# Nanobody variants against a bacterial galactosyldiacylglycerol synthase

Target, galactosyldiacylglycerol synthase (possibly a single domain): MIKLSNKETGAFIGHISEQQLQYLIDNLVEEHDADQDYWLNRTQIETFKASGADAELVNLLEMAMGEADELEILWQHQG

Starting nanobody, numbered sequentially along the chain: EVQLLESGGGEVQPGGSLRLSCAASGFTISTGNMSWYRQAPGKQREWVSTILYTGDIDYAESVKGRFTISRDNAKNTLYLQMSSLRAEDTAVYYCATNYYEDGSFYTATYLDYWGQGTLVTVKP

Computed backbone of the complex, before any changes:
């Protein structure tokens, strides 16, 4: 089980499966850190929707982004 | 229209307990992510805890084991049970939501709403 958090605030975003994490790995460009953080903007979320991405994953990201134009997420393995 | 109204703040001695409430109207809280944040004087607002629409919960490290977030869907109310209170817990506590506004998956709007806050003072 993978925990997602807002990297700036620490706020809990949700738990995702290994398959959902793999989707992020395959579709996002990693930042400069240890490959556990990603930057997203509104355009990337719209691209995920248009490509038929897992609705649960998209909902978690959209709710975490809210009205903002961007979000930086951190993922961690949970035991 | 969405409204969030916090209550239950007050003065308490160190080691004491308080329960905060956040009464929601204008949406069903089980469809949104519900959070508590706090802001001490002169400091930045900090995240305290979140309960997701799925029921999943997490806490900031500074409050783990001392605070419990919960919701009562029948009363459309979010709670924060605080115990083992310390002086550093003194702050204005805000409830906040991101919720899904009506629409299809591709036309949904996610909105951010905040309450006005309730003051918690832990006395020396």
């Amino acid at each position: 089980m993978i925990k997602l958090s807002n990297k700036e605030t620490g706020a809990f975003i949700g738990h995702i499966s290994e398959q959902q994490l793999q989707y992020l790995i395959d579709n996002l460009v990693e930042e400069h850190d240890a490959d556990q953080d990603y930057w997203l903007n509104r355009t990337q979320i719209e691209t995920f929707k248009a490509s038929g991405a897992d609705a649960e994953l998209v909902n978690l990201l959209e709710m975490a982004m809210g009205e903002a134009d961007e979000l930086e997420i951190l993922w961690q393995h949970q035991g | 229209e969405v409204q969030l109204l916090e209550s239950g703040g007050g003065e308490v001695q160190p080691g004491g307990s308080l329960r905060l409430s956040c009464a929601a109207s204008g949406f069903t809280i089980s469809t949104g992510n519900m959070s508590w944040y706090r802001q001490a004087p002169g400091k930045q607002r900090e995240w305290v805890s979140t309960i997701l629409y799925t029921g999943d919960i997490d806490y900031a490290e500074s409050v783990k084991g001392r605070f419990t977030i919960s919701r009562d869907n029948a009363k459309n109310t979010l709670y924060l049970q605080m115990s083992s209170l310390r002086a550093e817990d003194t702050a204005v506590y805000y409830c906040a939501t991101n919720y899904y506004e009506d629409g299809s998956f591709y036309t949904a709007t996610y909105l951010d709403y905040w309450g006005q806050g309730t003051l918690v003072t832990v006395k020396p």

All structures and binding outcomes here came from prediction, not measurement.

## The binder loops facing target Glu67, Met63 and Phe12

Candidate 1. D112F rendered the binder less potent in predicted binding than the starting design. In CDR3, Asp112 had formed backbone-mediated hydrogen bonds with Glu67 in a target loop, despite their like charges. Phenylalanine only grazed that glutamate. The lost bonds probably outweighed both the relief from repulsion and new packing between binder Asp56 and target His15.

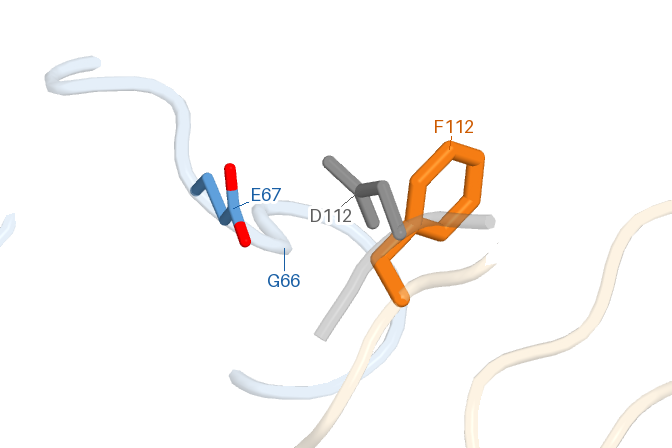
D112F, with the old side chain in gray, the new one in orange, and target Gly66 and Glu67 in blue. Dashes in these pictures mark polar contacts in a single prediction; only those that persist from model to model count as bonds in the text.

Candidate 2. Carrying N33D, the modelled complex appeared far less stable than that of the starting design. Asn33 in CDR1 had rested against Met63 on a target helix, and the mutant could not be placed reliably. The two side chains are similar in shape, so the cost may have come from burying a charge beside methionine.

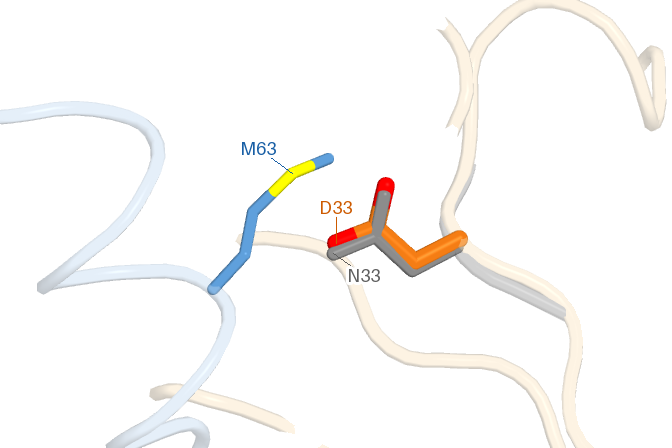
N33D beside target Met63, with the variant overlaid on the earlier pose.

Candidate 3. For D112H, the computed call was worse than the starting design. Histidine, like phenylalanine, gave up the hydrogen bonds to target Glu67 and kept only a marginal contact. Binder Phe105 also left target Lys49. Neither ring seemed able to hold the base of CDR3 against the target loop as aspartate had.

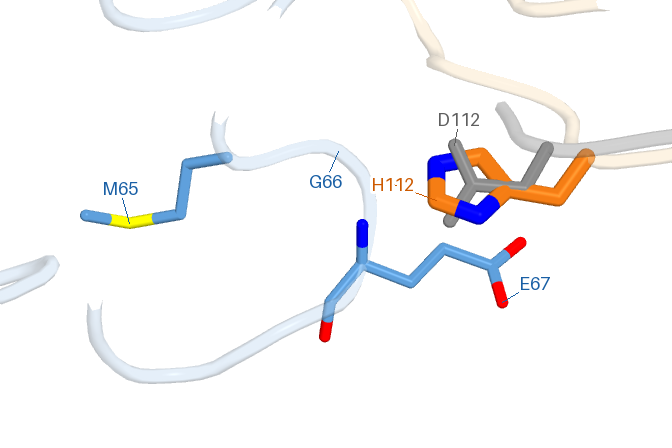
D112H near target Met65, Gly66 and Glu67.

Candidate 4. After D58Q, the binder showed a large loss in predicted affinity relative to the starting design. Asp58 in CDR2 had made a salt bridge with target Lys3 and leaned on target Phe12. No dependable binding geometry emerged for the mutant, but neutral glutamine cannot form that ion pair, which was a plausible cause.

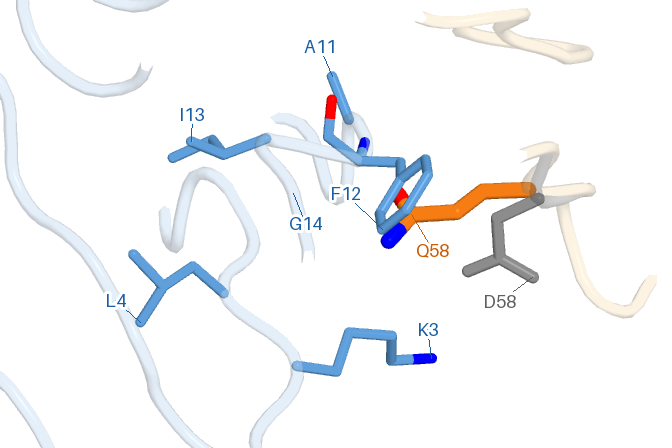
D58Q overlaid on the earlier pose, near target Lys3, Ala11, Phe12 and Ile13.

Candidate 5. The mutation evaluated was L52V, and the result was a tighter predicted binder than the starting design. In CDR2, Leu52 had touched target Phe12 and Ile13, whereas the shorter valine reached only Phe12. Binder Tyr53 gained contact with target Leu60 and binder Tyr110 with target Gly66, while binder Phe105 withdrew from target Lys49, Ala55 and Val58. The binder may have settled differently, though these contacts did not clearly explain the gain. This became the best design so far.

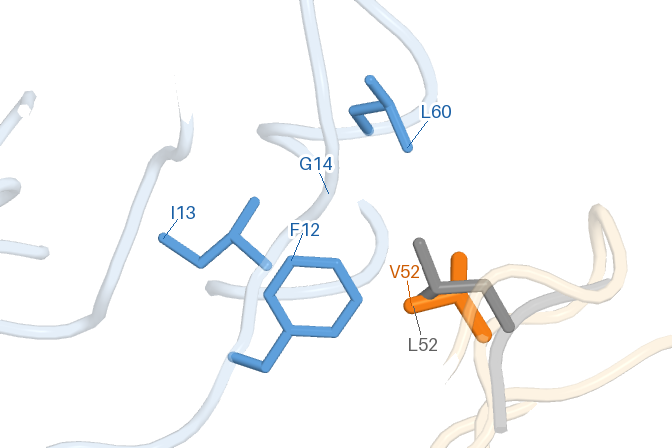
L52V among target Phe12, Ile13, Gly14 and Leu60.

## CDR3 and the target helix around Met63

Candidate 6. The predicted outcome of Y106F was a complex about as stable as that of the best design so far. With Val52 in the binder, Tyr106 in CDR3 had no persistent contact with the target, and neither did phenylalanine. The hydroxyl seemed dispensable in this pose, and the mutation was not kept.

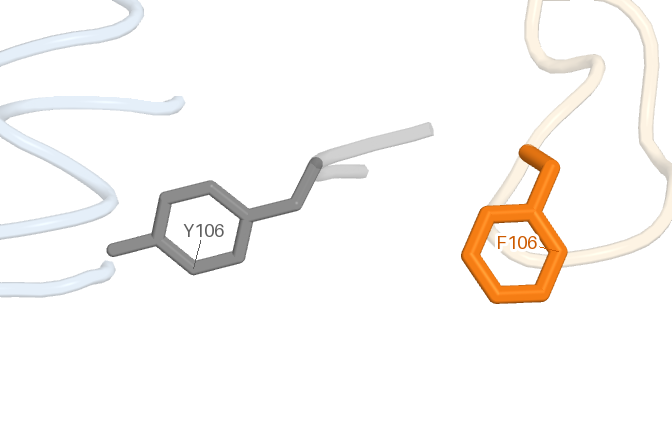
Y106F, with the old binder overlaid on the new pose and no target residue close enough to draw.

Candidate 7. N98L rendered the binder less potent in predicted binding than the best design so far. Asn98 in CDR3 had lain against target Met63, but leucine met target Ala64 instead. Binder Asp112 lost its packing with target Glu67, although binder Asp58 gained packing with target Lys3. The bulkier, nonpolar side chain may have displaced the base of CDR3.

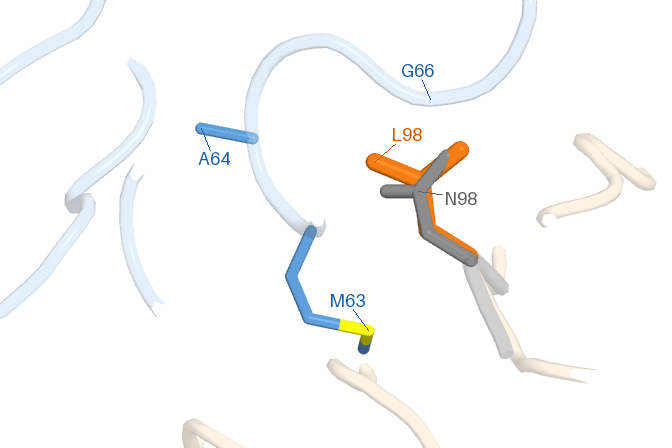
N98L near target Met63, Ala64 and Gly66.

Candidate 8. Carrying F105Y, the modelled complex appeared about as stable as that of the best design so far. Neither ring at this CDR3 position engaged the target consistently, so the added hydroxyl presumably had no partner. The binder kept Phe105.

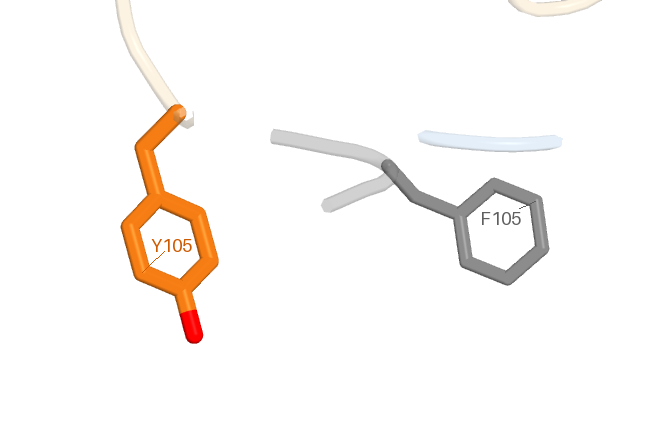
F105Y, with the old binder superimposed on the new pose and no target residue within drawing range.

Candidate 9. For F105Y, Y110N and L111P together, the computed call was far worse than the best design so far. Binder Tyr110 had covered target Glu62, Met63 and Gly66, whereas asparagine only skimmed Gly66 and Glu67. Binder Pro111 retained contact with target Glu67, binder Tyr105 grazed target Glu62, and binder Asn98 gained a hydrogen bond to the backbone of target Met63. Since F105Y alone had been neutral, lost packing at 110 or proline's backbone constraint seemed likelier causes.

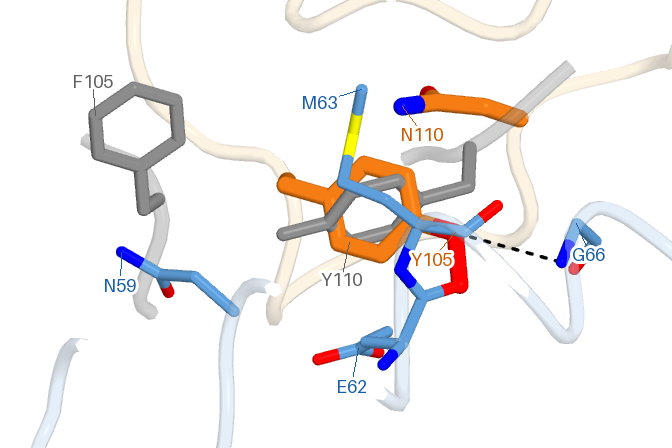
Y110N and F105Y with target Asn59, Glu62, Met63 and Gly66.

Candidate 10. After N98W, the binder showed a large loss in predicted affinity relative to the best design so far. Tryptophan met target Gly66 in place of Met63. Binder Asp112 lost packing and a backbone hydrogen bond with target Glu67, and binder Tyr53 left target Leu60. Together with N98L, this suggested that extra bulk at 98 disturbed the neighbouring hold on the target loop.

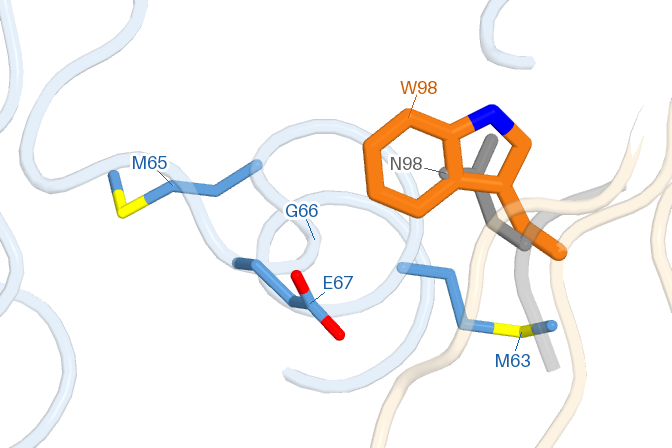
N98W near target Met63, Met65, Gly66 and Glu67.

Candidate 11. With Y100N under evaluation, the binder was predicted to bind about as tightly as the best design so far. Tyr100 in CDR3 had only brushed target Met63, and asparagine made no lasting contact. There was apparently little to lose in this pose, and the tyrosine stayed.

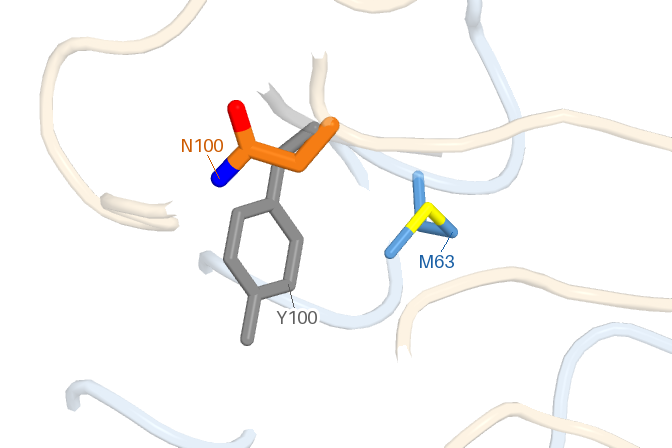
Y100N beside target Met63.

## The surface spanning target Phe12 and Asn59

Candidate 12. The predicted outcome of T50R, D58E and Y106W was a complex far less stable than that of the best design so far. In the binder, Thr50 had lightly touched target Phe12, Asp58 had paired with target Lys3, and Tyr106 had lacked a regular partner. The variant had no trustworthy placement. Arginine might have crowded the CDR2 surface, or the longer glutamate misaligned the salt bridge, but the effects could not be separated.

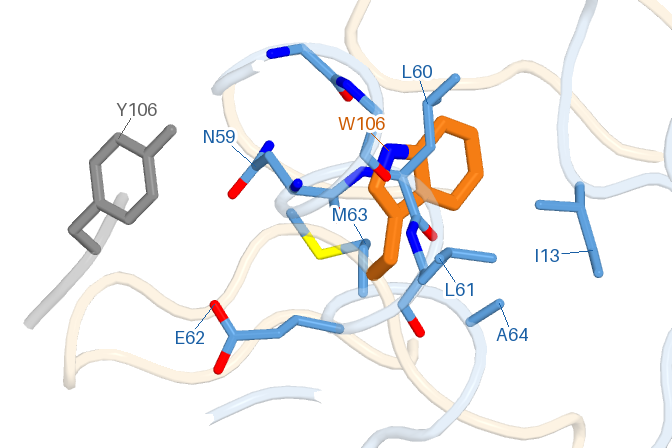
Y106W overlaid on the earlier pose, with target residues including Ile13, Asn59, Leu60 and Met63.

Candidate 13. Y110V rendered the binder more potent in predicted binding than the best design so far. Valine preserved this CDR3 position's contacts with target Glu62, Met63 and Gly66. Binder Tyr100 now lay against target Asn59 and hydrogen-bonded to it and to target Glu62, while binder Tyr53 left target Leu60. The compact side chain probably let CDR3 fit more closely along the helix. Y110V was carried forward alongside L52V.

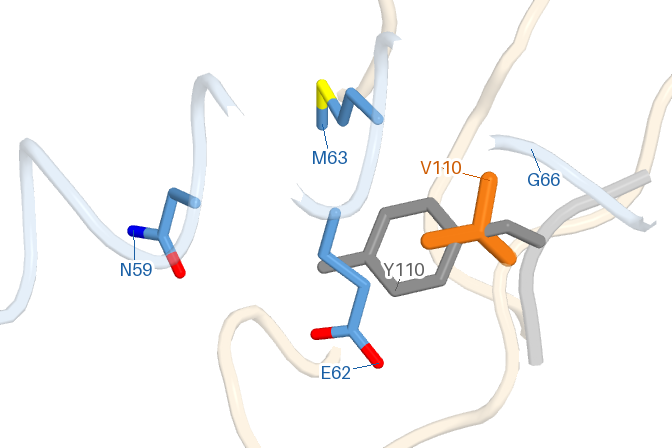
Y110V with target Asn59, Glu62, Met63 and Gly66.

Candidate 14. Carrying G32D, Y53A and Y100F, the modelled complex appeared far less stable than that of the best design so far. Alanine at binder position 53 lost tyrosine's hydrogen bond to target Asn59 and its packing with Asn59 and Met63. Binder Phe100 still touched those residues but lacked the hydrogen bonds to target Asn59 and Glu62. Binder Asp32, like glycine, only grazed target Met63, and the contacts of binder Phe105 and Tyr106 shifted. Losing the tyrosine bonds was a likely cause, though no mutation was isolated.

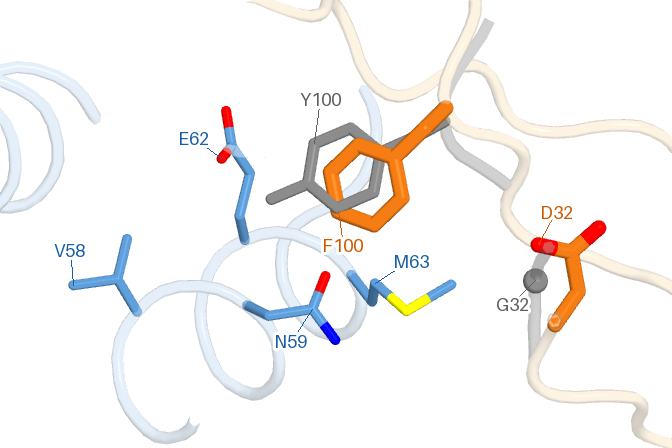
Y100F and G32D near target Val58, Asn59, Glu62 and Met63.

Candidate 15. For G32R, N33S and D56L, the computed call was far worse than the best design so far. Binder Gly32 and Asn33 had bordered target Met63, while Asp56 in CDR2 had touched target Phe12 and hydrogen-bonded to target His15. Leucine's side chain cannot make such bonds, but with the variant's pose uncertain, the CDR1 mutations remained possible causes too.

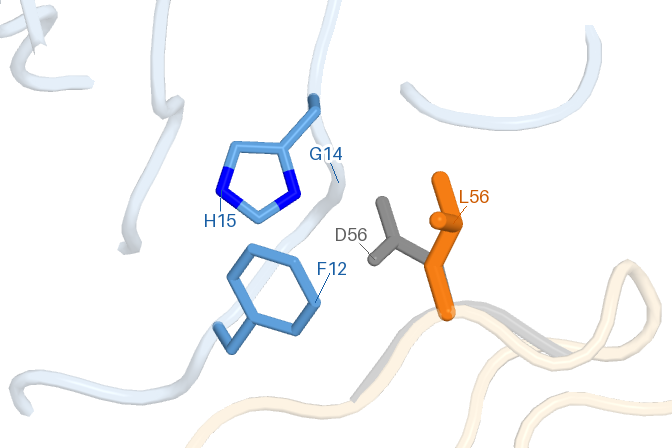
D56L overlaid on the earlier pose, beside target Phe12, Gly14 and His15.

Candidate 16. After T31I, V52L and A108G, the binder showed a gain in predicted affinity over the best design so far. The restored binder Leu52 reached target Ile13 as well as Phe12, and binder Thr50 settled against that phenylalanine. Binder Ile31 remained at the fringe of target Met63, and binder Gly108 only skimmed target Lys49 and Glu62. Binder Tyr53 and Asp56 lost packing with target Asn59 and His15, respectively.

Valine had earlier outranked leucine at 52, so either the preference depended on the surrounding loops or the other mutations compensated. The contacts did not settle this. All three mutations were carried forward.

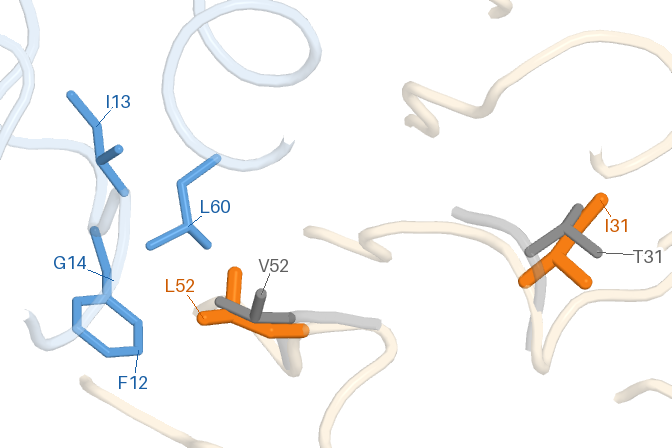
V52L and T31I with target Phe12, Ile13, Gly14 and Leu60.

## The base of CDR3 and the target Glu67 loop

Candidate 17. The mutations evaluated were D56E, Y106E and D112H, and the result was a far looser predicted binder than the best design so far. By now binder Tyr106 lay against target Lys49, Ala55 and Val58 and hydrogen-bonded with Lys49 and Asn59. Glutamate kept none of this. Binder His112 touched target Glu67 without hydrogen bonds, whereas binder Glu56 retained target Phe12 and bonded to target His15. The losses pointed toward positions 106 and 112, consistent with the earlier result for D112H alone.

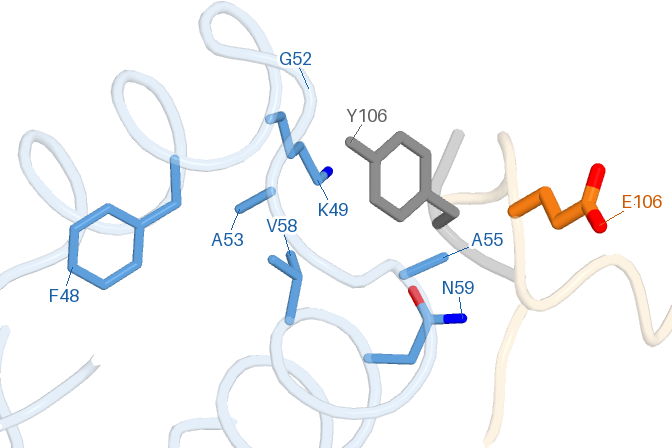
Y106E near target Phe48, Lys49, Ala55, Val58 and Asn59.

Candidate 18. The predicted outcome of L111H was essentially unchanged stability relative to the best design so far. Leucine and histidine both made only glancing contact with target Glu67, suggesting that this CDR3 side chain contributed little. The mutation was not kept.

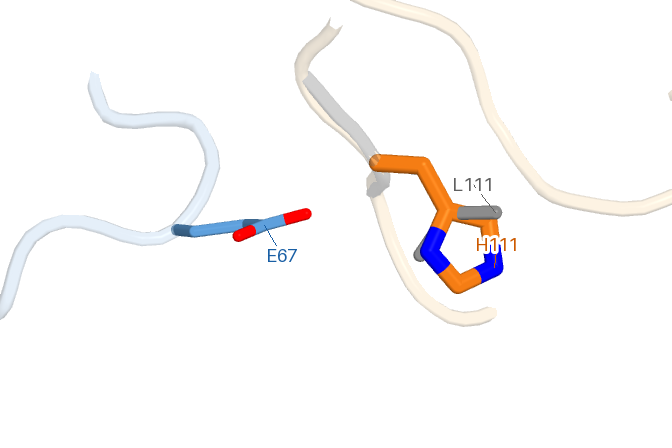
L111H beside target Glu67.

Candidate 19. N33Y, N98L and D112Q rendered the binder far less potent in predicted binding than the best design so far. Binder Tyr33 stayed against target Met63 and added a hydrogen bond to the backbone of target Ile13, while binder Leu98 engaged the methionine more fully than asparagine had. Binder Gln112 kept its own backbone bond to target Glu67 but lost the bond to that residue's backbone and the contact with target Gly66. Those losses may have outweighed the gains, and N98L had already fared worse alone.

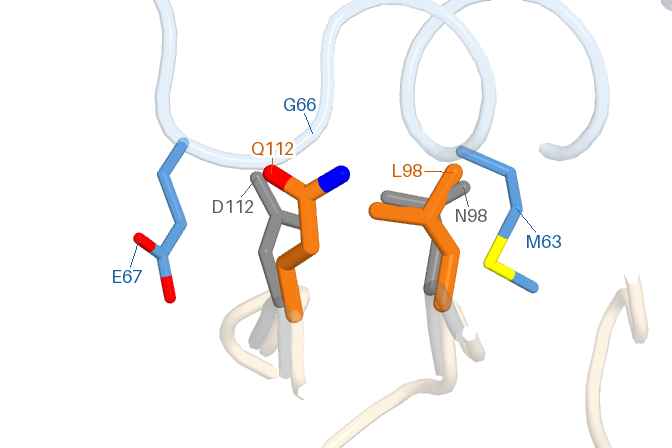
D112Q and N98L with target Met63, Gly66 and Glu67.

## The whole interface

The overall best was candidate 16, which differed from the start by T31I, A108G and Y110V. Its predicted binding was far better than that of the starting design, and its interface was modelled with confidence.

Final nanobody: EVQLLESGGGEVQPGGSLRLSCAASGFTISIGNMSWYRQAPGKQREWVSTILYTGDIDYAESVKGRFTISRDNAKNTLYLQMSSLRAEDTAVYYCATNYYEDGSFYTGTVLDYWGQGTLVTVKP

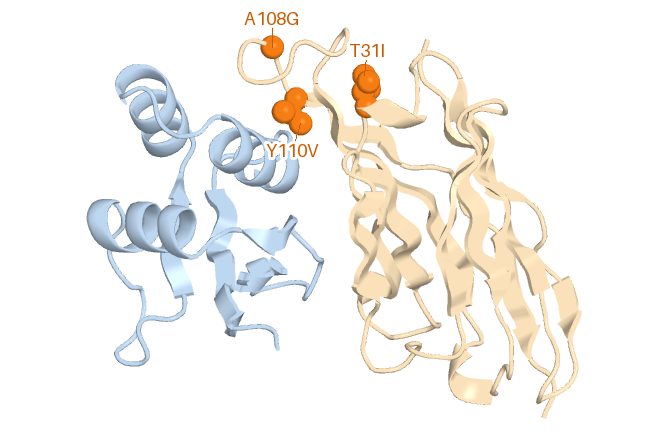
The final complex, with the target in pale blue, the binder in pale orange and the side chains that differ from the start as orange spheres.

The predictions favored a binder that surrounded target Phe12 with framework Trp47 and CDR2 Thr50, Leu52, Asp56 and Asp58, the last supplying a negative charge for target Lys3. Position 52 suited an aliphatic side chain, with leucine and valine each appearing in an improved design.

Along the target helices, they favored neutral Asn33 and aromatic Tyr53 and Phe105 around target Met63, with a compact valine at binder position 110. In the final pose, binder Tyr100 supplied hydrogen bonds to target Asn59 and Glu62, and binder Tyr106 covered target Lys49, Ala55 and Val58. Both tyrosines had seemed dispensable in an earlier pose, so tolerance in one design may not transfer to another.

At the target Glu67 loop, the predictions favored binder Asp112 and its hydrogen bonds despite the like charge, with small, polar Asn98 nearby. They argued against rings at binder position 112, added bulk at 98, a negative charge at 33 and loss of the charge at 58.